# Mutating a helical minibinder against MraZ

The target was MraZ, a transcriptional regulator from Gammaproteobacteria. Its binding site was a largely helical surface, mixing nonpolar and charged side chains and bordered by loops and strands. The binder was a 64-residue minibinder of two helices joined by a short loop.

Target sequence: MFRGSNEINMDTKGRMAIPARYRDALMSEFDGSLVATISITDTCLFIYPRPEWEEMEVKIARMSTFNKDTRRLQHLLIGNARDLDLDGSGRVLIPQELREYAKLDKKVTLVGQSHRLELWDTESWNSNRKAWLNEVASGLDIPEEIQSLSL

Starting binder: MSETERELEEERELFEEVEELLEEDMNSSSNYDMIEIYMYLLERTRKRIKELEEELEEERRRRR

Co-folded model of the target and the binder:
């Protein structure tokens, strides 16, 4: 279960160290295998342990291809999916295409979100977090579907 | 049936399909990442349904 955040320096080739608190579990439970894809709502990357991604990928691929929105979602999420492997130093290489999508530079923030990690440009993360906190202070816009679930 | 009516029917069918998928995953456990994807689709289809319903009402008014 991933939580909290870490500021990390990415090198010029796109390598970054995974925080030490995650490395042992990632190696022992997932053999260091991760999958990164894009977020379609934010300028960041989502990174999953491979088994978690593969479960999602099957569900995404089974969605109806006759609808434009589901077909585009399949192209964006599955089509941008890239394998990442933890190396012997505990680093992963973020492919250039994904770095360009998320506008990643040297300073990145890795955010734990339960079953996934999110990789953000650090300045973008800080700006969005401030904006999000202001929205909470002004009142949350809770989607109708969640309201109907009696949460 | 008009193009607007066909699109509306298709969006309603998608909404119902995704709603069922959401309920199944909410009841079965623990992988909330698919829930986020379903919620995204429900929001888009709900907005699209509303747009198509308004468009259909305007088409009806123009034919009066």
């Amino acid at each position: 279960m991933f939580r909290g955040s870490n500021e990390i320096n990415m090198d010029t080739k796109g390598r970054m160290a995974i925080p030490a608190r995650y490395r042992d579990a990632l190696m022992s439970e997932f053999d260091g295998s991760l999958v990164a894809t894009i977020s379609i709502t934010d300028t960041c990357l989502f990174i999953y342990p491979r088994p978690e991604w593969e479960e999602m990928e099957v569900k995404i691929a089974r969605m109806s291809t006759f609808n434009k929105d589901t077909r585009r979602l399949q192209h964006l999420l599955i089509g941008n999916a890239r394998d990442l492997d933890l190396d012997g130093s505990g680093r992963v290489l973020i492919p250039q295409e994904l770095r360009e999508y998320a506008k990643l530079d040297k300073k990145v923030t890795l955010v734990g979100q339960s079953h996934r990690l999110e990789l953000w440009d650090t300045e973008s993360w800080n700006s969005n977090r401030k904006a999000w906190l202001n929205e909470v202070a002004s009142g949350l816009d809770i989607p109708e579907e969640i309201q109907s679930l009696s949460l | 049936m008009s193009e607007t009516e066909r699109e509306l029917e298709e969006e309603r069918e998608l909404f119902e399909e995704v709603e069922e998928l959401l309920e199944e995953d909410m009841n079965s456990s623990s992988n909330y990442d698919m829930i986020e994807i379903y919620m995204y689709l429900l929001e888009r289809t709900r907005k699209r349904i509303k747009e198509l319903e308004e468009e259909l009402e305007e088409e009806r008014r123009r034919r009066r």

Nothing was measured in the lab: both structures and changes in binding came from a prediction model. Each step mutated the best design so far, called the template, and was compared with it. Mutations always refer to the binder.

## Step 1: I37K

I37K, in helix 2, was predicted to make binding much weaker. The binder's Ile37 had packed against the target's Ile60 and Leu77, whereas the lysine variant could not be placed with confidence. Burying a charge among nonpolar side chains is costly, which probably explains the loss. The template kept Ile37.

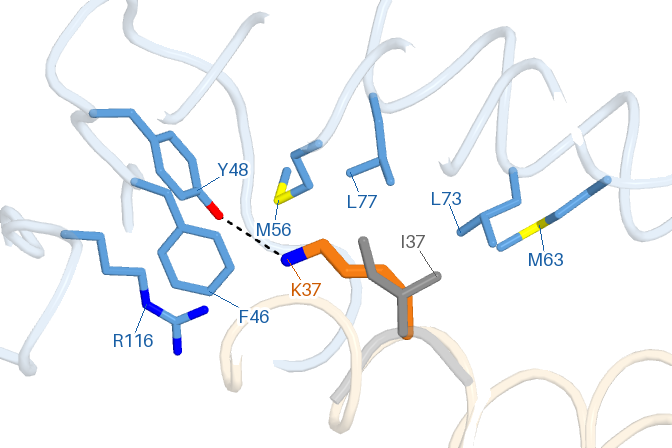
I37K, with the old side chain in gray, the new one in orange and target residues, including Met56, Met63, Leu73 and Leu77, in blue. These views use one predicted model apiece and draw its polar contacts as dashes; some don't hold up in repeat predictions, and the text doesn't count them.

## Step 2: M26Y and Y40N

With M26Y in helix 1 and Y40N in helix 2, the binder was less likely to bind, by the model. Met26 had rested on the target's Leu149, and Tyr40 on its Ile40, Thr41 and Leu73. No reliable complex emerged for the variant. A small, polar asparagine would cover that surface poorly, but either mutation could have been responsible. Neither was kept.

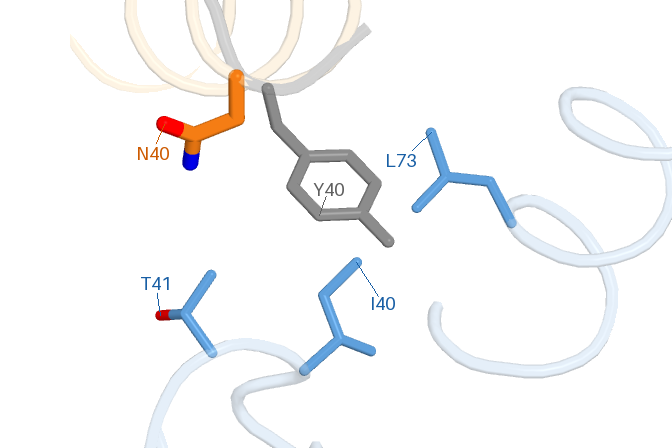
Y40N beside the target's Ile40, Thr41 and Leu73.

## Step 3: Y40A

Y40A alone also weakened predicted binding, and was dropped. Alanine removed the ring that had lain against the target's Ile40, Thr41 and Leu73, and the binder's position again became uncertain. Losing this tyrosine was therefore costly in itself, presumably because a methyl group cannot cover the same area.

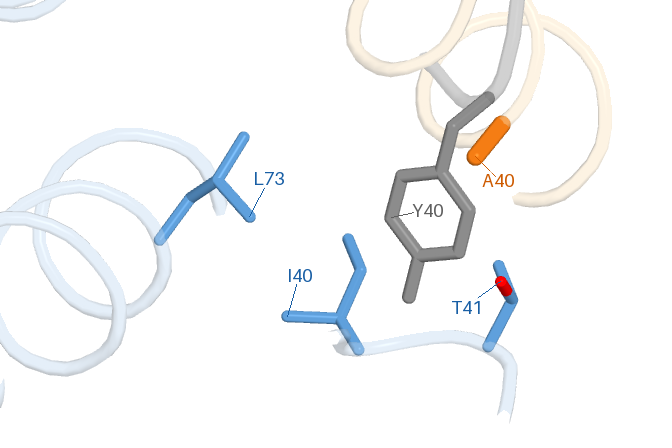
Y40A with the target's Ile40, Thr41 and Leu73.

## Step 4: L41Y

The L41Y variant, changed in helix 2, was predicted to bind more weakly. Tyrosine retained leucine's contacts with the target's Met63, Asp69, Thr70 and Leu73, and added a hydrogen bond to the Thr70 backbone. The contacts alone did not explain the decline, though the larger, rigid ring may have fitted awkwardly. Leu41 stayed.

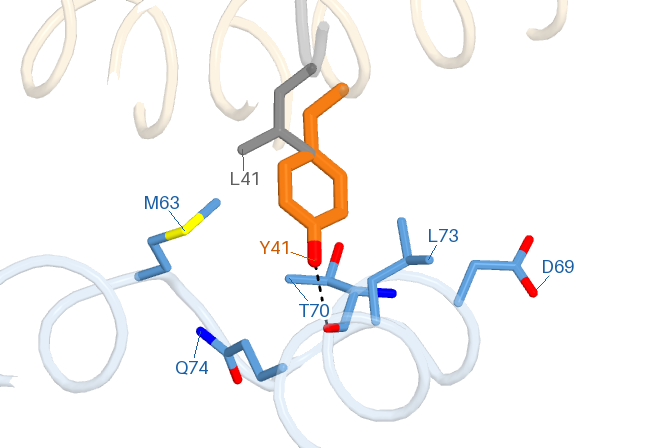
L41Y among the target's Met63, Asp69, Thr70, Leu73 and Gln74.

## Step 5: E57A

E57A left predicted binding essentially unchanged. Neither glutamate nor alanine made a lasting contact with the target from this position late in helix 2, so there was little to gain or lose. The template remained as it was.

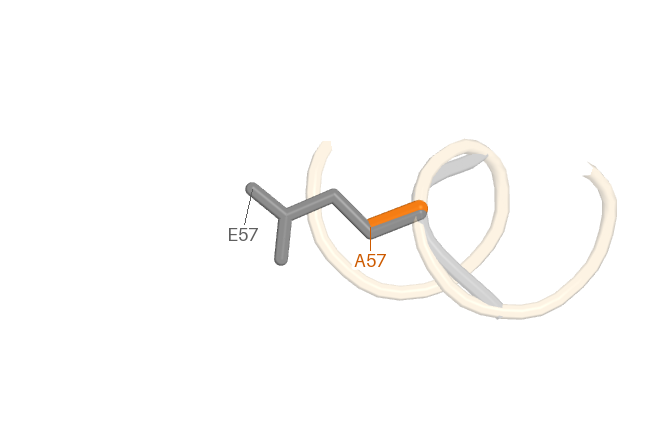
E57A, with the old binder laid onto the new pose and no target residue near enough to draw.

## Step 6: L41I

After L41I, the binder was about as likely to bind as before, by the model. Isoleucine still touched the target's Met63, Thr70 and Leu73, though no longer Asp69. Elsewhere, the binder's Asp33 lost its salt bridge to the target's Arg116. A nonpolar side chain of leucine's size seemed sufficient here, but the swap offered no advantage and was not adopted.

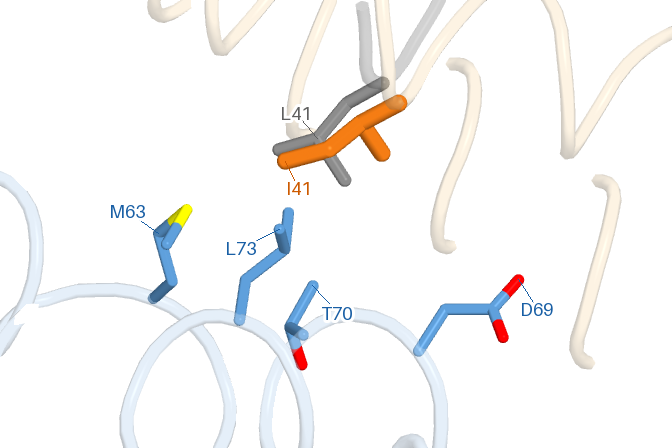
L41I among the target's Met63, Asp69, Thr70 and Leu73.

## Step 7: E11Y

E11Y, in helix 1, was predicted to tighten binding. Glu11 had placed a negative charge near the target's Asp69, also negative. Tyrosine instead hydrogen-bonded to Asp69 and packed against both it and Asn67, while the binder's Glu10 gained a hydrogen bond to Asn67. Replacing repulsion with a neutral hydrogen-bond donor was the likely benefit. This variant became the template.

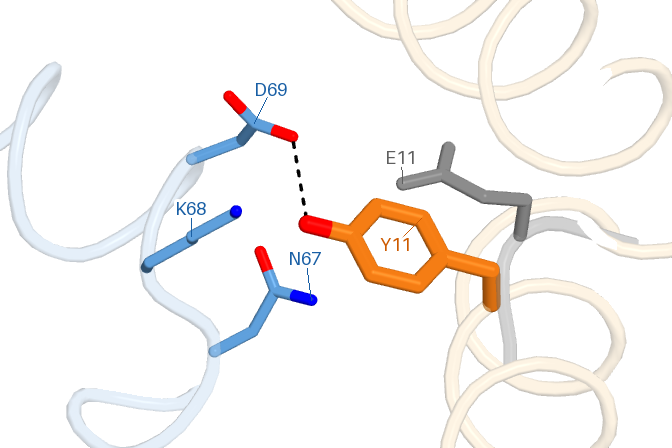
E11Y beside the target's Asn67, Lys68 and Asp69.

## Step 8: S30A

S30A, in the binder's loop, made no appreciable difference to predicted binding. Ser30 had formed a backbone hydrogen bond with the target's His115, while alanine had no steady partner. That bond apparently contributed little, and the template kept its serine.

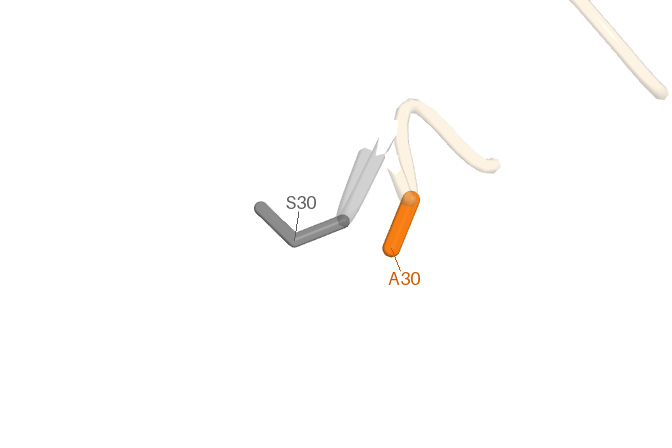
S30A, with no target residue close enough to be shown.

## Step 9: M39L

The M39L variant was predicted to bind about as well as the template. In that complex, Met39 of helix 2 only grazed the target's Glu145, and leucine made no persistent contact. The position seemed peripheral, and the mutation was not carried forward.

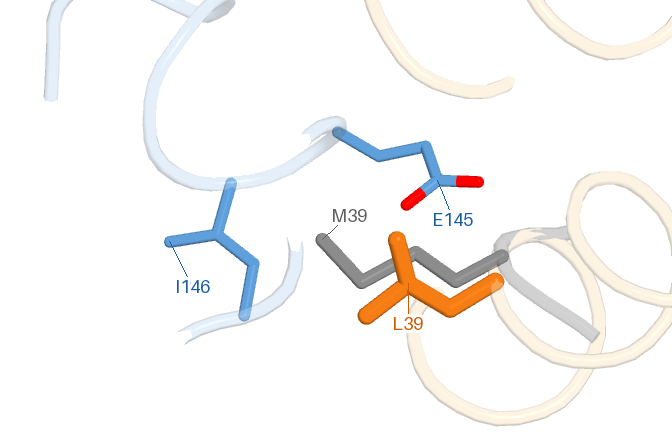
M39L near the target's Glu145 and Ile146.

## Step 10: I37M

By the model, I37M made the binder less likely to bind. The template's isoleucine packed against the target's Ile60, Leu73 and Leu77; methionine kept Ile60 and Leu77 but traded Leu73 for Met63. Together with I37K, this suggested that nonpolar character mattered but was not enough. The compact, branched isoleucine may have filled the space better than a flexible chain, and it was retained.

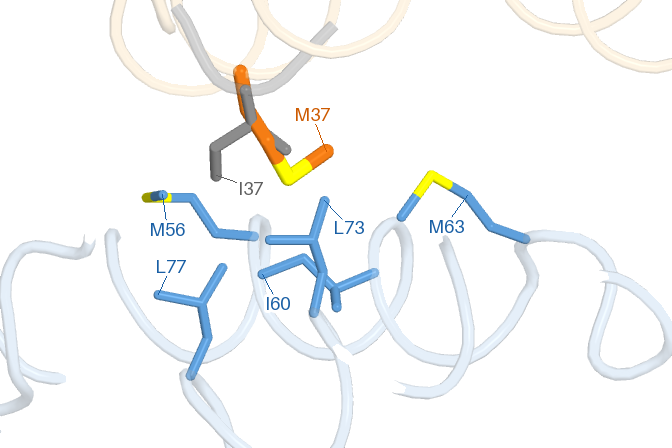
I37M among the target's Met56, Ile60, Met63, Leu73 and Leu77.

## Step 11: L41D

Predicted binding was far weaker with L41D. Leucine had nestled against the target's Met63, Thr70 and Leu73, but with aspartate the model found no convincing arrangement. A negative charge would be poorly solvated there and might also be repelled by the target's nearby Asp69. The mutation was discarded.

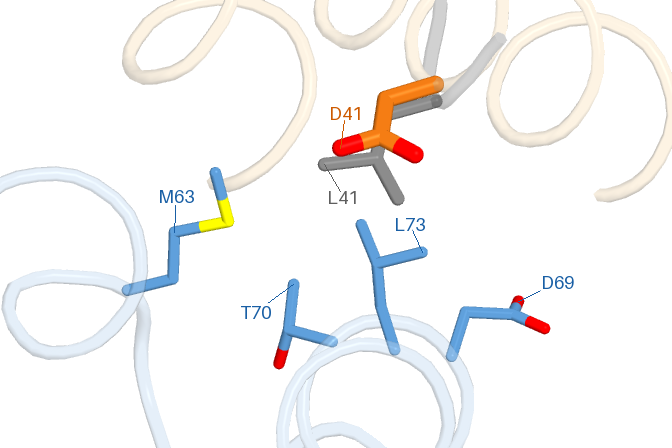
L41D, with the variant laid onto the earlier design's pose, near the target's Met63, Asp69, Thr70 and Leu73.

## Step 12: L14Y and Y40L

Together, L14Y and Y40L were predicted to bind more weakly. In helix 1, Leu14 had packed on the target's Asn67 and Thr70; tyrosine packed on Phe66 and Asn67 and hydrogen-bonded to Thr70. The binder's Leu40 still reached the target's Ile40 but lost Thr41.

The hydrogen bonds from the binder's Glu10 and Tyr11 to the target's Asn67 and Asp69 also disappeared. Either a disturbance of helix 1 or the missing ring at position 40 could have accounted for the result. Both mutations were set aside.

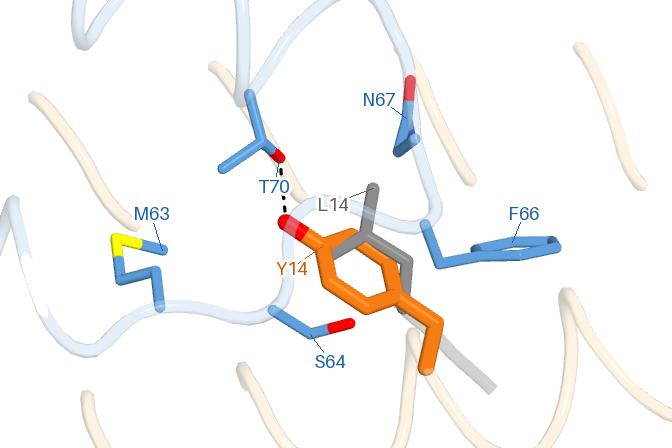
L14Y beside the target's Met63, Ser64, Phe66, Asn67 and Thr70.

## Step 13: L41R

L41R left the binder much less likely to bind, by the model. Arginine preserved leucine's packing on the target's Met63 and Leu73, reached Asp69 and hydrogen-bonded to Thr70. However, the binder's Arg44 lost its salt bridge to Asp69, and Leu14 lost touch with Thr70. With both charges and a bulky ring now disfavored, position 41 appeared to suit a medium-sized aliphatic residue. The template was unchanged.

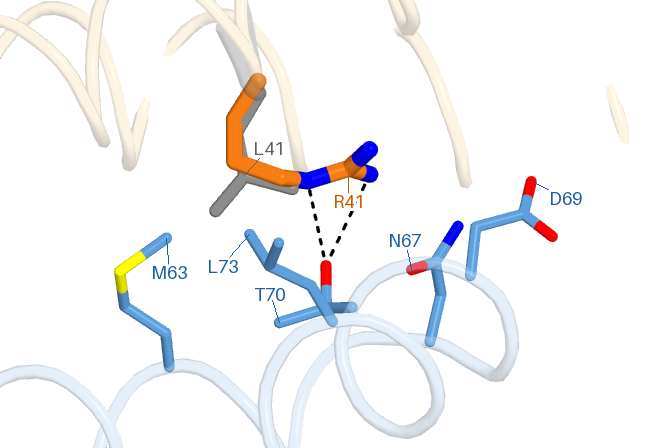
L41R among the target's Met63, Asn67, Asp69, Thr70 and Leu73.

## Step 14: E17Q and Y32P

Combining E17Q and Y32P gave a binder predicted to bind more tightly. Glu17 in helix 1 had lacked a steady partner, whereas glutamine packed on the target's Phe66. The binder's Leu14 and Leu21 joined it there, although the Leu14 contact with the target's Thr70 was lost. At the start of helix 2, Tyr32 had only brushed the target's His115, and proline packed against it.

A neutral amide may sit more comfortably beside Phe66, and proline often suits a helix's first turn, but the two contributions could not be separated. Both mutations entered the template.

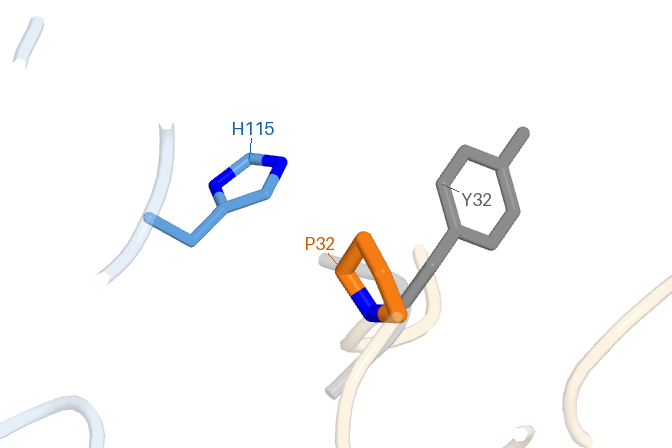
Y32P next to the target's His115.

## Step 15: E10I

With E10I in helix 1, the binder was predicted to bind much more weakly. Glu10 had hydrogen-bonded to the target's Asn67, which an isoleucine side chain cannot do, and the new residue made no stable contact. The binder's Tyr11 also stopped packing on the target's Asp69, and Leu14 and Gln17 came away from Phe66. The glutamate may thus have helped seat this whole stretch of helix. It stayed in the template.

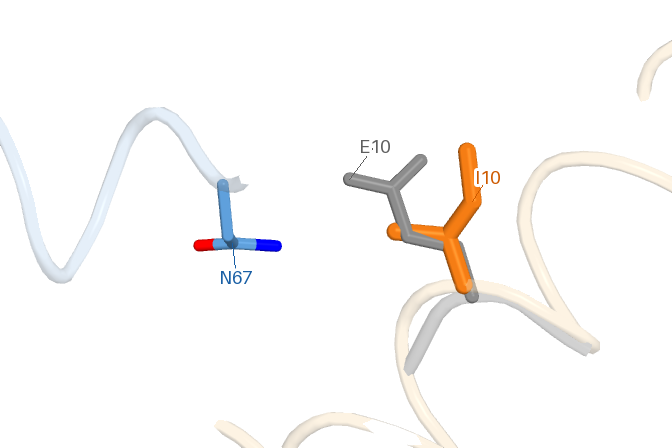
E10I near the target's Asn67, with the old binder laid onto the new pose.

## Step 16: D25E

D25E made the binder more likely to bind, by the model. Asp25, near the end of helix 1, already formed a salt bridge with the target's Lys59. Glutamate kept it and also packed along the lysine, while the binder's Ser29 gained a hydrogen bond to the same residue. The extra methylene probably gave better reach, and glutamate also favors helices more than aspartate does. The mutation was carried forward.

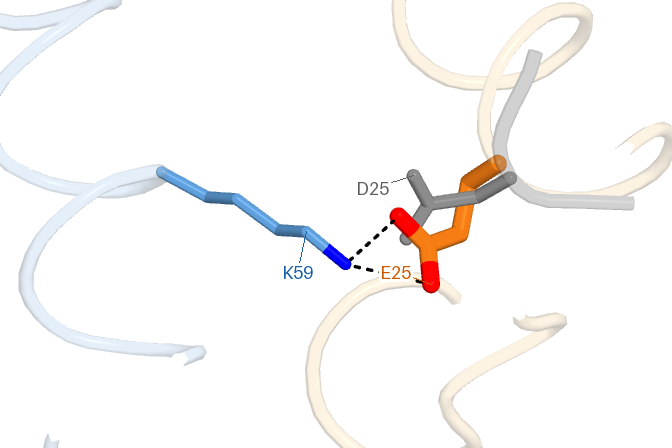
D25E beside the target's Lys59.

## Step 17: L21F and E36M

The pair L21F and E36M had little net effect on predicted binding. In helix 1, Leu21 had touched the target's Arg62 and Phe66; phenylalanine touched Arg62 and Met63. In helix 2, methionine gave up Glu36's salt bridge to the target's Arg116 and only skimmed its Thr41. The binder's Leu14 and Gln17 left Phe66, while Tyr40 regained the target's Leu73. Gains and losses may have cancelled, and neither mutation was kept.

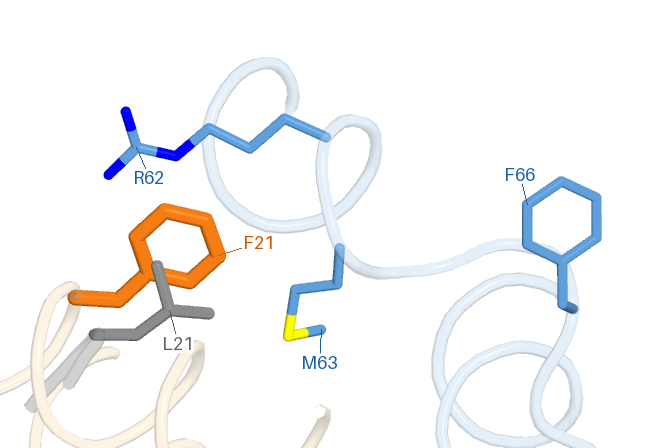
L21F near the target's Arg62, Met63 and Phe66.

## Step 18: L14S

Predicted binding held roughly steady with L14S. Like leucine, serine contacted the target's Phe66 and Asn67, and it added a hydrogen bond to Asn67. The binder's Glu10 lost its own bond to Asn67, while Val18 moved against Phe66. These new contacts may have compensated, suggesting that position 14 did not need a large nonpolar side chain. The template retained leucine.

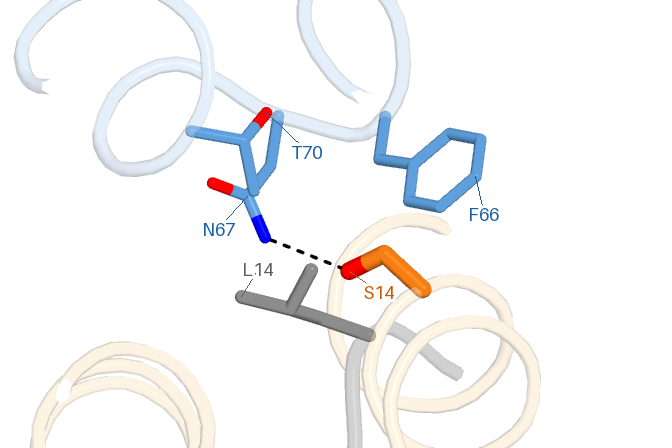
L14S beside the target's Phe66, Asn67 and Thr70.

## Step 19: T45Y

T45Y, in helix 2, was predicted to weaken binding. Thr45 had made no regular contact, whereas tyrosine packed on the target's Asn67 and hydrogen-bonded to it. Meanwhile, the binder's Glu10 lost Asn67 and Tyr11 lost Asp69. The new ring seemed to compete with helix 1 for this region, displacing more useful contacts than it supplied. It was not adopted.

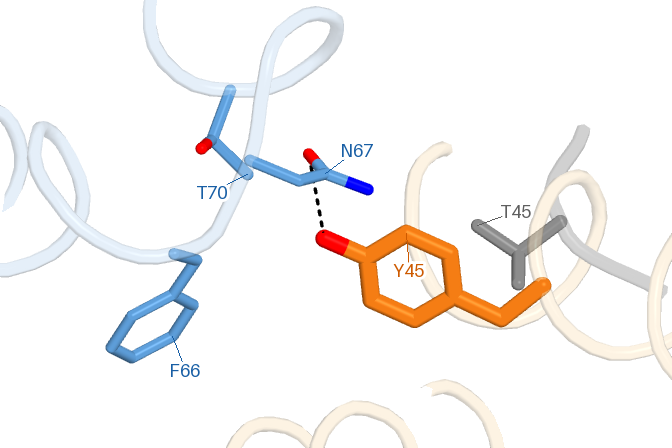
T45Y near the target's Phe66, Asn67 and Thr70.

## The final design

The best design was the template from step 16, carrying E11Y, E17Q, D25E and Y32P. It was predicted to bind far more tightly than the starting binder, with a confidently modelled interface.

Final binder: MSETERELEEYRELFEQVEELLEEEMNSSSNPDMIEIYMYLLERTRKRIKELEEELEEERRRRR

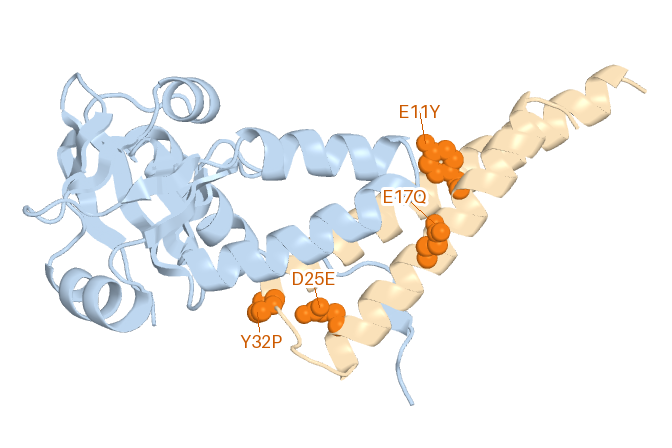
The final complex, with the target in pale blue, the binder in pale orange and side chains that differ from the start as orange spheres.

## What the predictions favored

On helix 2, the predictions favored a closely fitted nonpolar core: isoleucine at binder position 37 against the target's Ile60 and Leu77, and leucine or isoleucine at 41 against Met63, Thr70 and Leu73. Tyrosine was preferred at 40, over the target's Ile40 and Thr41. The binder's Asp33, Met34 and Tyr38 also lay in the interface but were never mutated.

On helix 1, they favored polar partners: glutamate at 10 for the target's Asn67, tyrosine at 11 for Asp69, and glutamate at 25 for Lys59. Gln17 beside the target's Phe66 and Pro32, in helix 2, beside His115 were supported only as a pair.

The changes to avoid, by the model, were buried charges at binder positions 37 and 41, methionine at 37, a bulky ring at 41 and a small residue at 40. The predictions also disfavored an acid at 11 facing the target's Asp69, and mutations such as E10I and T45Y that loosened helix 1's hold around Asn67 and Asp69.